An arginine on one of the target's helices, met by both a glutamate and a tyrosine from the antibody, marked this site on an HTH cro/C1-type domain-containing protein from Pseudomonadota. The binder was an antibody Fv. All structures were modeled, and every verdict on binding was a prediction drawn from them, not a measurement.

Target sequence: MNFILLDDTDVSQAYATYLRELRQRAKLSRAALAERSCVPAATIKKFELTGQISFRQLLLLWQTLDSLDRLYQLTQSNNARITTPSSIDEVLKDEF

Starting Fv: VH: QVQLVQSGAEVKKPGASVKVSCKGSGYSFADYWIHWVRQAPGQRLEWIGEISPYNGNAYYNQKFKGRVTLTVDISASTAYMELSSLRSEDTAVYYCARPLGKYGAAGDFDVWGQGTLVTVSS VL: DVVMTQSPLSLPVTPGEPASISCRSSQSLLDDDGKTYLNWYLQKPGQSPQLLIYGVSDRASGVPDRFSGSGSGTDFTLKISRVEAEDVGVYYCMQSYSLPLTFGQGTKVEIK

Predicted starting complex, target first:
Amino acid sequence: MNFILLDDTDVSQAYATYLRELRQRAKLSRAALAERSCVPAATIKKFELTGQISFRQLLLLWQTLDSLDRLYQLTQSNNARITTPSSIDEVLKDEF
Amino acid sequence: QVQLVQSGAEVKKPGASVKVSCKGSGYSFADYWIHWVRQAPGQRLEWIGEISPYNGNAYYNQKFKGRVTLTVDISASTAYMELSSLRSEDTAVYYCARPLGKYGAAGDFDVWGQGTLVTVSS
Amino acid sequence: DVVMTQSPLSLPVTPGEPASISCRSSQSLLDDDGKTYLNWYLQKPGQSPQLLIYGVSDRASGVPDRFSGSGSGTDFTLKISRVEAEDVGVYYCMQSYSLPLTFGQGTKVEIK
């Protein structure tokens, strides 16, 4: 069992790392991602370096590089029986 | 082997629409963006747009905004480009292409379809 | 839009001799993470384009080492150290720094 006490900084950094990896694998510049997401390149840079971004802008980056379905499912009808994700690594990894 | 196979040549009148298909095989279709590029006779290559098969997001060259629609059918491993309100200037060979890397919109297209000639004439 | 300008537009060559193609962008293609978004393609007669070089200088799989790319910022060069008959076709540079993705005019390389 992986015993982890995650805080907001830990999760924010994990999301920044994940989305940066997706951007880099796609060989997108921050400018090119900004054009597709409508999130300013400076904001993308700050997010990738610090994990700091607004929730709305995180969703805009997410929908550009990934699918919002996974995030949406966290709020769906099974909420009364909320389950811990099976692995935090799965959220952070891009499988080939 | 990885390949993209496009639908056959089309002859259209001005004002009509055309829908070109691009079927991917030999790789995980949902993991790669599909880009569309055209080449009018004697002219340079021109990027039309791109679509992600894994989430359906499409991005377009503003020159074609309102006239082009990109879609995918994951179950058929096929991408489509539909161009409406055709003009004689739209006469070109239309290519689909796949980037080297997953999730890629980088323009390093290592796999290209064979091209589809669309002729628009009065 | 980023304008890509190639020179020369026509390049007759003798087999065995070197060839050089210039490409200039209307703005820098260098991102602040140190990567530069410039690619080169060859379109042989009657064929689809094929990727030669990506990221300024990285050869695509199967591309012979007689092809090399260099440059920075806004000025880029593709070199063929010893031209072979199979190298004829139209060469295009292309930027993927920003949308829309844009290509140069093409440089037609042919045997004289």

Binder residues carry HC or LC for the heavy or light chain and are numbered sequentially along each chain; residues without a prefix belong to the target. The arginine was R36, salt-bridged to HC E50 and resting against HC Y59. CDR-H2 also reached Q63 and D66, CDR-H3 lay along A26 to L28, an acidic CDR-L1 faced R23, R30 and K45, and CDR-L3 met S29 and E35. This Fv served as the first lead.

With HC S52N made, binding was predicted to be far better. The CDR-H2 serine had no lasting contact, whereas the asparagine hydrogen-bonded to the T64 backbone, probably because its longer side chain spanned a gap that serine could not. Elsewhere, HC W33 settled against R36, HC Y103 against R25 and HC A105 against A26. This candidate became the current lead.

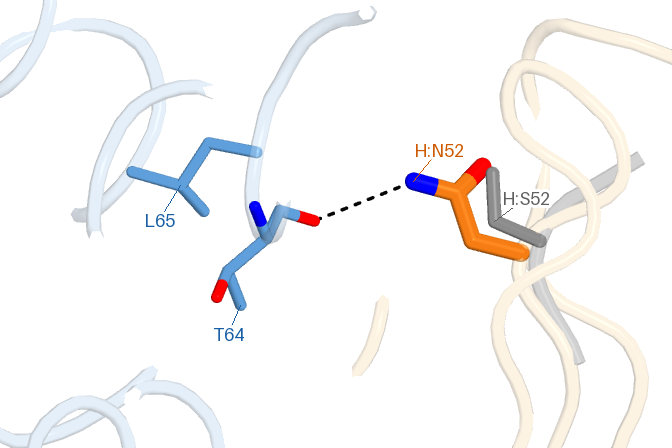
HC S52N beside T64 and L65, with the old side chain gray, the new one orange and target residues blue. Each close-up shows one of several predicted models, with close polar atoms joined by dashes; some don't hold up in repeat predictions, and the text doesn't count them.

Next came HC N55D + LC D31T, which hurt predicted binding badly. HC N55 had hydrogen-bonded to the backbone of Q63, T64 and D66; the aspartate only grazed Q63, and neighboring HC N52 and HC N57 lost their backbone bonds too. LC T31 lay against S29 as its predecessor had. Aspartate cannot donate hydrogen bonds as an amide does, which made the heavy-chain replacement the likelier cause, though neither was tested alone.

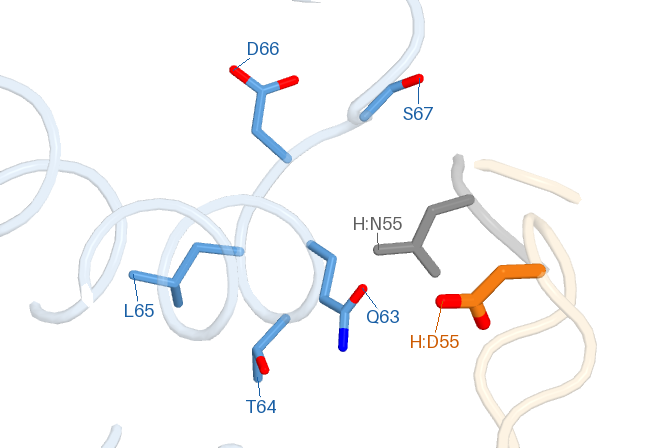
HC N55D with the target stretch from Q63 to S67.

Taken as a pair, LC S96H + LC L99I was predicted to bind more tightly than the current lead. In CDR-L3, the histidine brushed K27 where serine had made no steady contact. The isoleucine kept leucine's backbone bond to E35 and its packing against E35 and R36, while some packing on K27 and L28 disappeared elsewhere. These contacts did not explain the gain, and both replacements were carried forward.

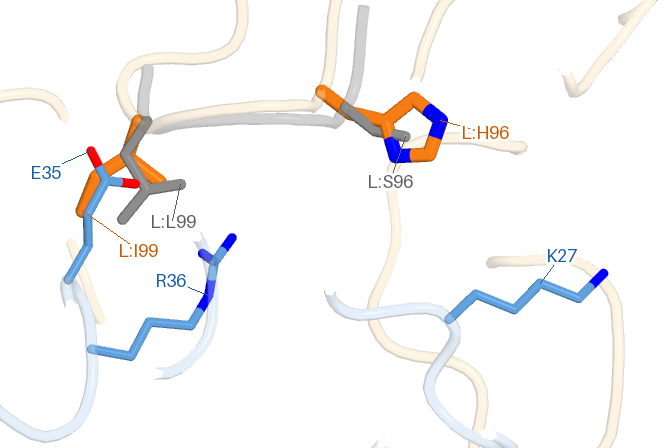
LC S96H + LC L99I with K27, E35 and R36.

The change was HC N55H + LC L101D, and the modeled hold on the target was far looser. Histidine made only glancing contacts in place of asparagine's backbone bonds, and HC N52 and HC N57 again lost theirs. LC L101 had just reached R36, while the aspartate found no steady partner. A ring may fit poorly where the small amide sat, but the new light-chain charge could also have contributed.

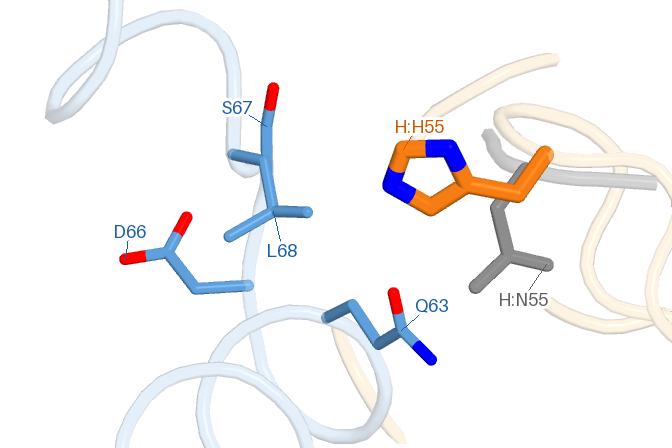
HC N55H near Q63, D66, S67 and L68, with the old binder overlaid on the new pose.

The binder with HC G104P was predicted to fall far short of the current lead. Glycine had skimmed R25 and A26, and proline packed against A26, but over in CDR-H2 the bonds from HC N52 and HC N55 to T64 vanished. Proline restricts the backbone, so it may have reshaped CDR-H3 and shifted how the Fv sat.

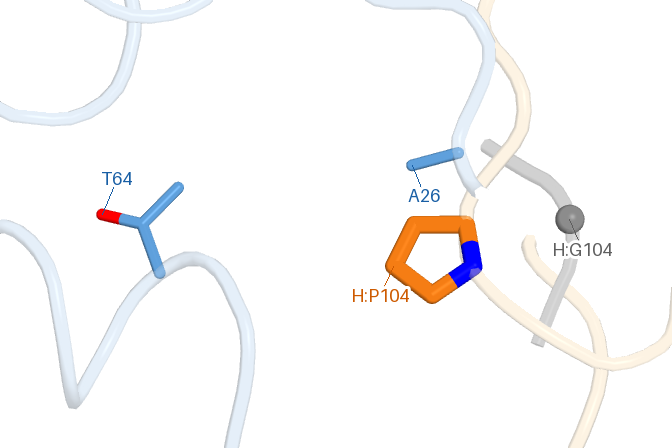
HC G104P with A26 and T64, the old binder overlaid on the new pose.

When HC E50D + HC N52Y was applied, computed binding weakened. The shorter acid retained the salt bridge to R36, but tyrosine merely brushed T64 and L65, giving up asparagine's backbone bond. The packing of HC Y103 on R25 and HC A105 on A26 also went. This fitted a preference for asparagine at HC 52, although the pairing left each replacement's share unresolved.

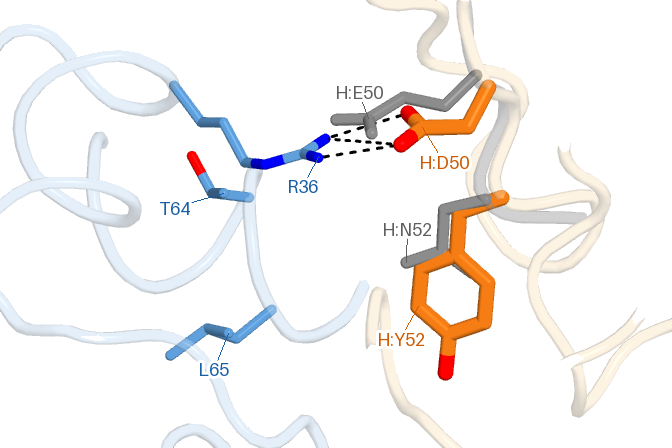
HC E50D + HC N52Y with R36, T64 and L65.

With LC I99Y in place, binding was expected to be poorer. Tyrosine preserved the backbone bond to E35 but lay against A32 and E35, where isoleucine had covered E35 and R36. The CDR-H2 bonds to T64 were lost as well, suggesting that the larger ring disturbed the fit beyond its own loop.

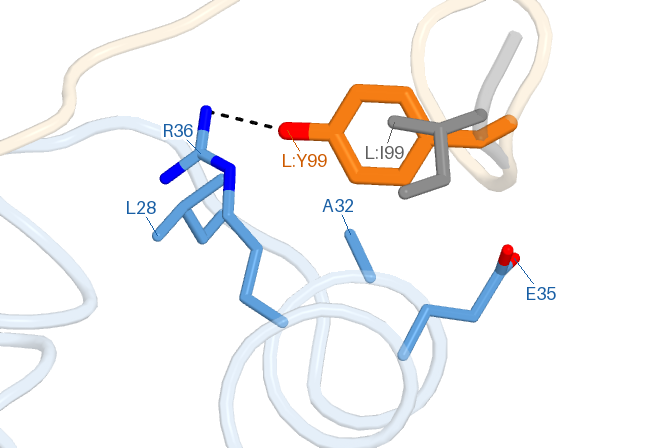
LC I99Y among L28, A32, E35 and R36.

HC Y54K + HC Y103S came next, and it greatly harmed predicted binding. HC Y54 had rested on D66, S67 and R70, whereas lysine held no contact, even with acidic D66. Serine at HC 103 traded packing on R25 for faint contact with R25 and K27. Losing broad aromatic surfaces was a plausible cause, though the two losses could not be separated.

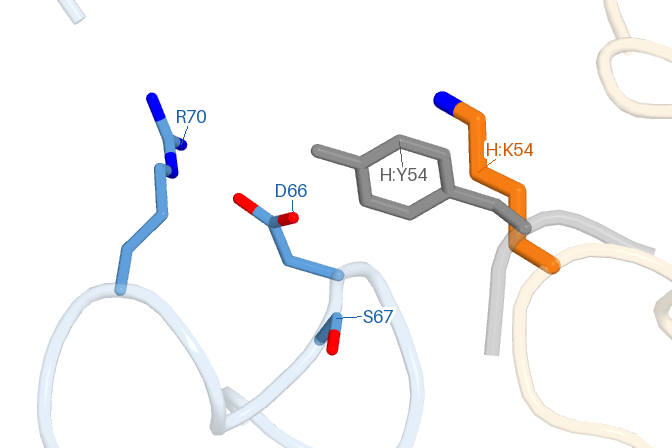
HC Y54K with D66, S67 and R70.

Taken alone, HC W33T was predicted to bind far less tightly than the current lead. The CDR-H1 tryptophan had lain against R36, and threonine made no stable contact. CDR-H2 also lost bonds to T64 and D66. An indole face suits arginine's flat, charged group, and here it may have helped to position the adjacent loop too.

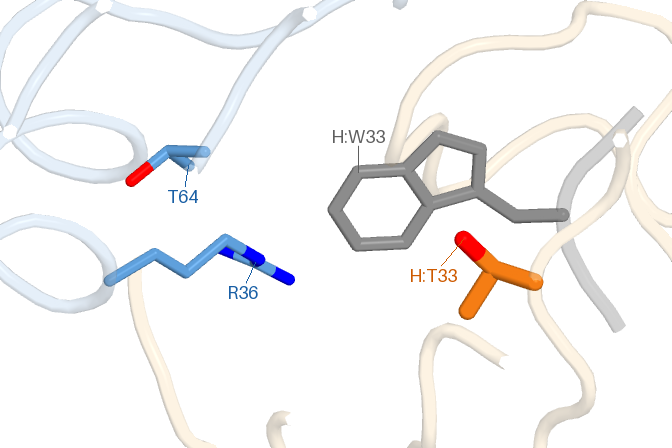
HC W33T with R36 and T64.

The replacement was HC K102S, and the computed hold was looser. Lysine and serine both only skirted R25. LC Y97 gained contact with S29 while HC N52 lost its bond to T64, but nothing at the replaced position accounted for the decline.

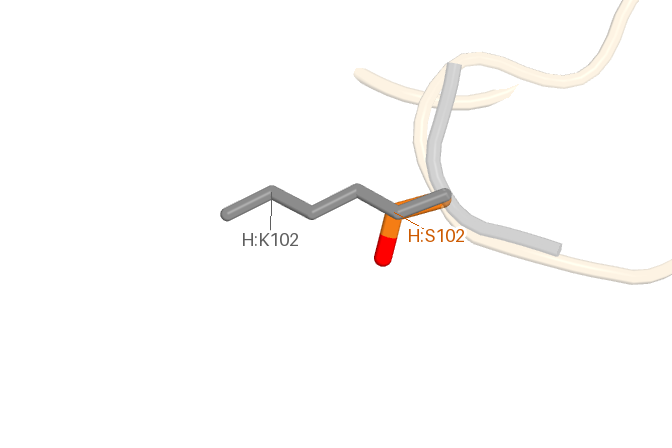
HC K102S, with no target residue near enough to be drawn.

The binder with LC D33E was predicted to outbind the current lead. Aspartate had formed a salt bridge with R23; glutamate kept it while also bridging to R30 and packing against it. The extra methylene apparently supplied enough reach to outweigh a close approach to the like-charged E48. This candidate became the current lead.

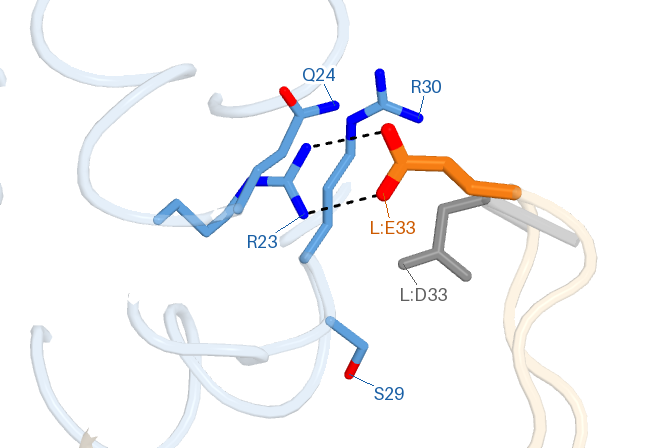
LC D33E with R23, Q24, S29 and R30.

When HC W33E was applied, modeled binding weakened. An acid might have paired with R36, but glutamate made no steady target contact, and tryptophan's packing was gone, along with the HC N52 bond to T64. As with threonine, the missing ring seemed the likely reason.

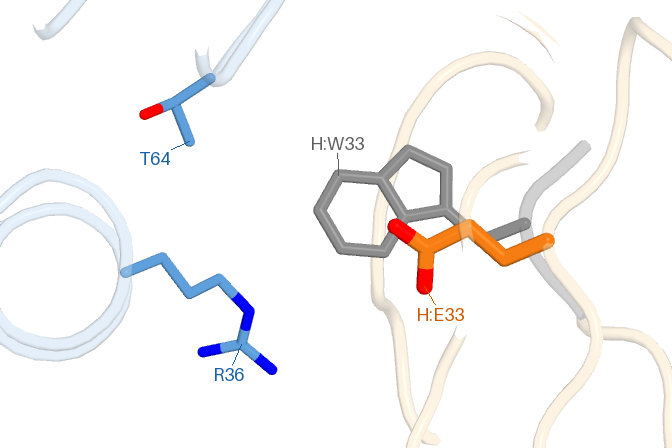
HC W33E with R36 and T64.

With HC A105Y + LC S98R made, binding was predicted to be poorer. The arginine formed a salt bridge with E35, which serine had hardly reached, and the tyrosine added packing on R36. However, alanine's backbone-to-backbone bond with A26 was lost, as was the HC N52 bond to T64. The new side-chain contacts apparently did not repay those losses.

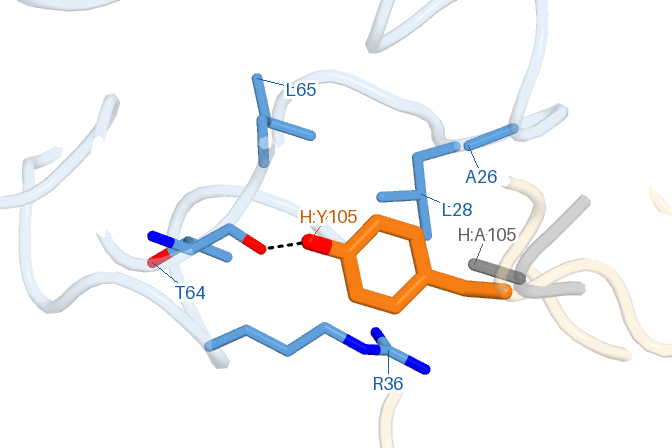
HC A105Y with A26, L28, R36, T64 and L65.

Then came HC A105Y + LC I99L, which hurt predicted binding. Tyrosine lay against L28 and R36 but lost both the bond and the packing to A26. Leucine kept the E35 contacts and touched R36, which HC W33 no longer covered. Both candidates carrying this tyrosine declined, pointing toward excess bulk at HC 105 without isolating it.

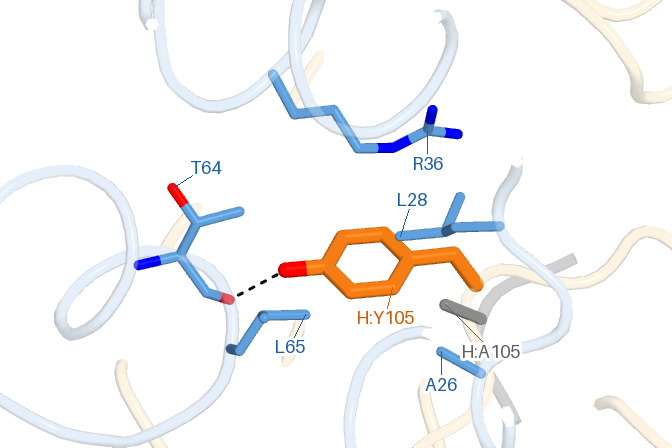
HC A105Y in this pairing, shown with A26, L28, R36, T64 and L65.

On its own, LC Y54F was expected to bind about as tightly as the current lead. Either ring at this framework position only grazed K27, so the hydroxyl seemed to contribute little. The current lead kept its tyrosine.

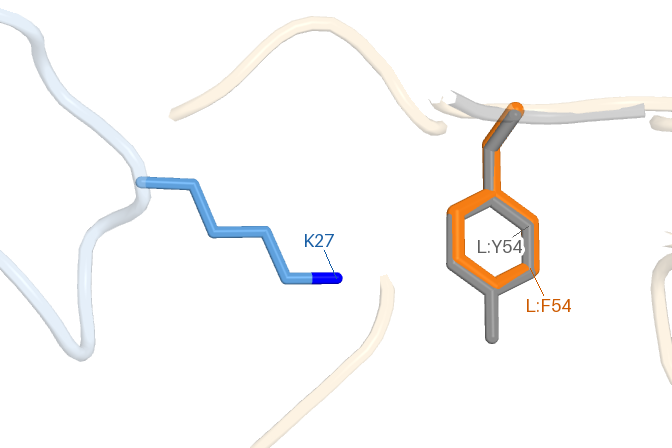
LC Y54F beside K27.

The change was HC G104N + LC S98D, and the predicted hold was much looser. Asparagine packed against A26 and K27, going beyond glycine's light touch, but HC W33 left R36 and HC N52 lost its T64 bond. The aspartate put a negative charge beside E35, where serine had been neutral. Repulsion, the loss of glycine's backbone freedom, or both could have been responsible.

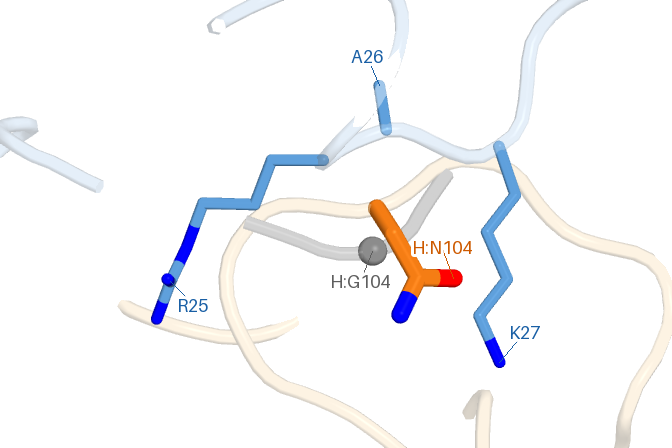
HC G104N with R25, A26 and K27.

The binder with HC Y103I underperformed the current lead in the prediction. Isoleucine packed against L22 instead of R25, and the HC N52 bond to T64 was lost. Since serine had also failed to cover R25, a flat aromatic ring appeared to suit that arginine better than a small or branched side chain.

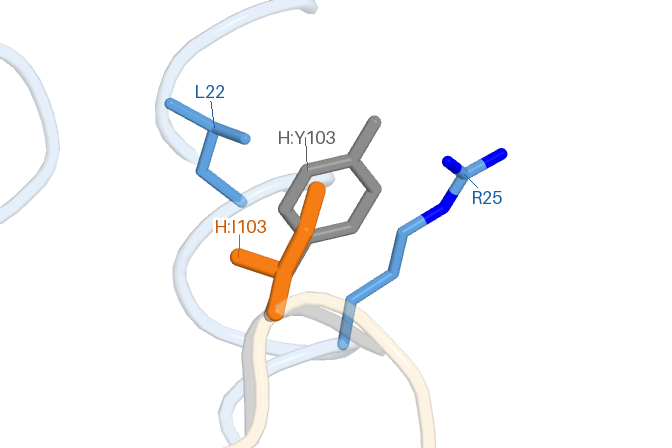
HC Y103I with L22 and R25.

The best design overall was HC S52N + LC D33E + LC S96H + LC L99I. It was predicted to bind far better than the starting Fv, and its interface was modeled with confidence.

Final Fv: VH: QVQLVQSGAEVKKPGASVKVSCKGSGYSFADYWIHWVRQAPGQRLEWIGEINPYNGNAYYNQKFKGRVTLTVDISASTAYMELSSLRSEDTAVYYCARPLGKYGAAGDFDVWGQGTLVTVSS VL: DVVMTQSPLSLPVTPGEPASISCRSSQSLLDDEGKTYLNWYLQKPGQSPQLLIYGVSDRASGVPDRFSGSGSGTDFTLKISRVEAEDVGVYYCMQHYSIPLTFGQGTKVEIK

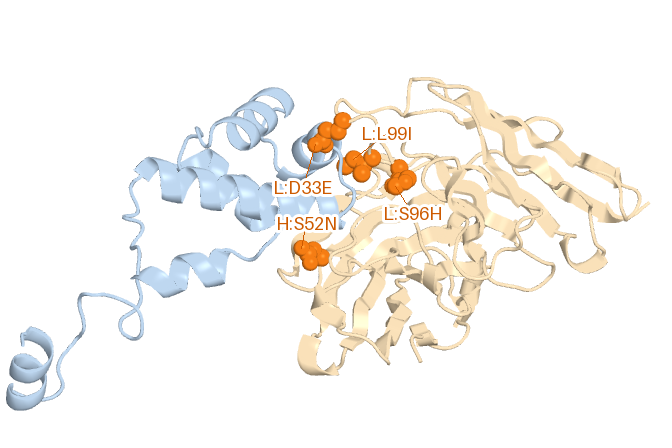
The whole final complex, with the target pale blue, the binder pale orange and side chains that differ from the start as orange spheres.

For this target, the predictions favored asparagines at HC 52, HC 55 and HC 57, hydrogen-bonding to the backbone of Q63, T64 and D66. The bonds to T64 often disappeared in poorer candidates, even after replacements in other loops. The predictions also favored aromatic rings against arginines: HC W33 on R36, alongside HC Y59 and the HC E50 salt bridge, HC Y103 on R25, and HC Y54 across D66, S67 and R70. Small residues suited HC 104 and probably HC 105, where CDR-H3 ran close to A26. On the light chain, the preferred choices were an acid long enough to reach R23 and R30 at LC 33, and an aliphatic residue at LC 99, with isoleucine favored in company with LC H96.

The predictions argued against removing those heavy-chain rings, exchanging the CDR-H2 amides for acids or rings, stiffening or enlarging the CDR-H3 tip, shortening HC K102 to serine and, less certainly, placing an acid beside E35. Added local contact was generally not favored when it came at the expense of the hydrogen bonds to the target's backbone.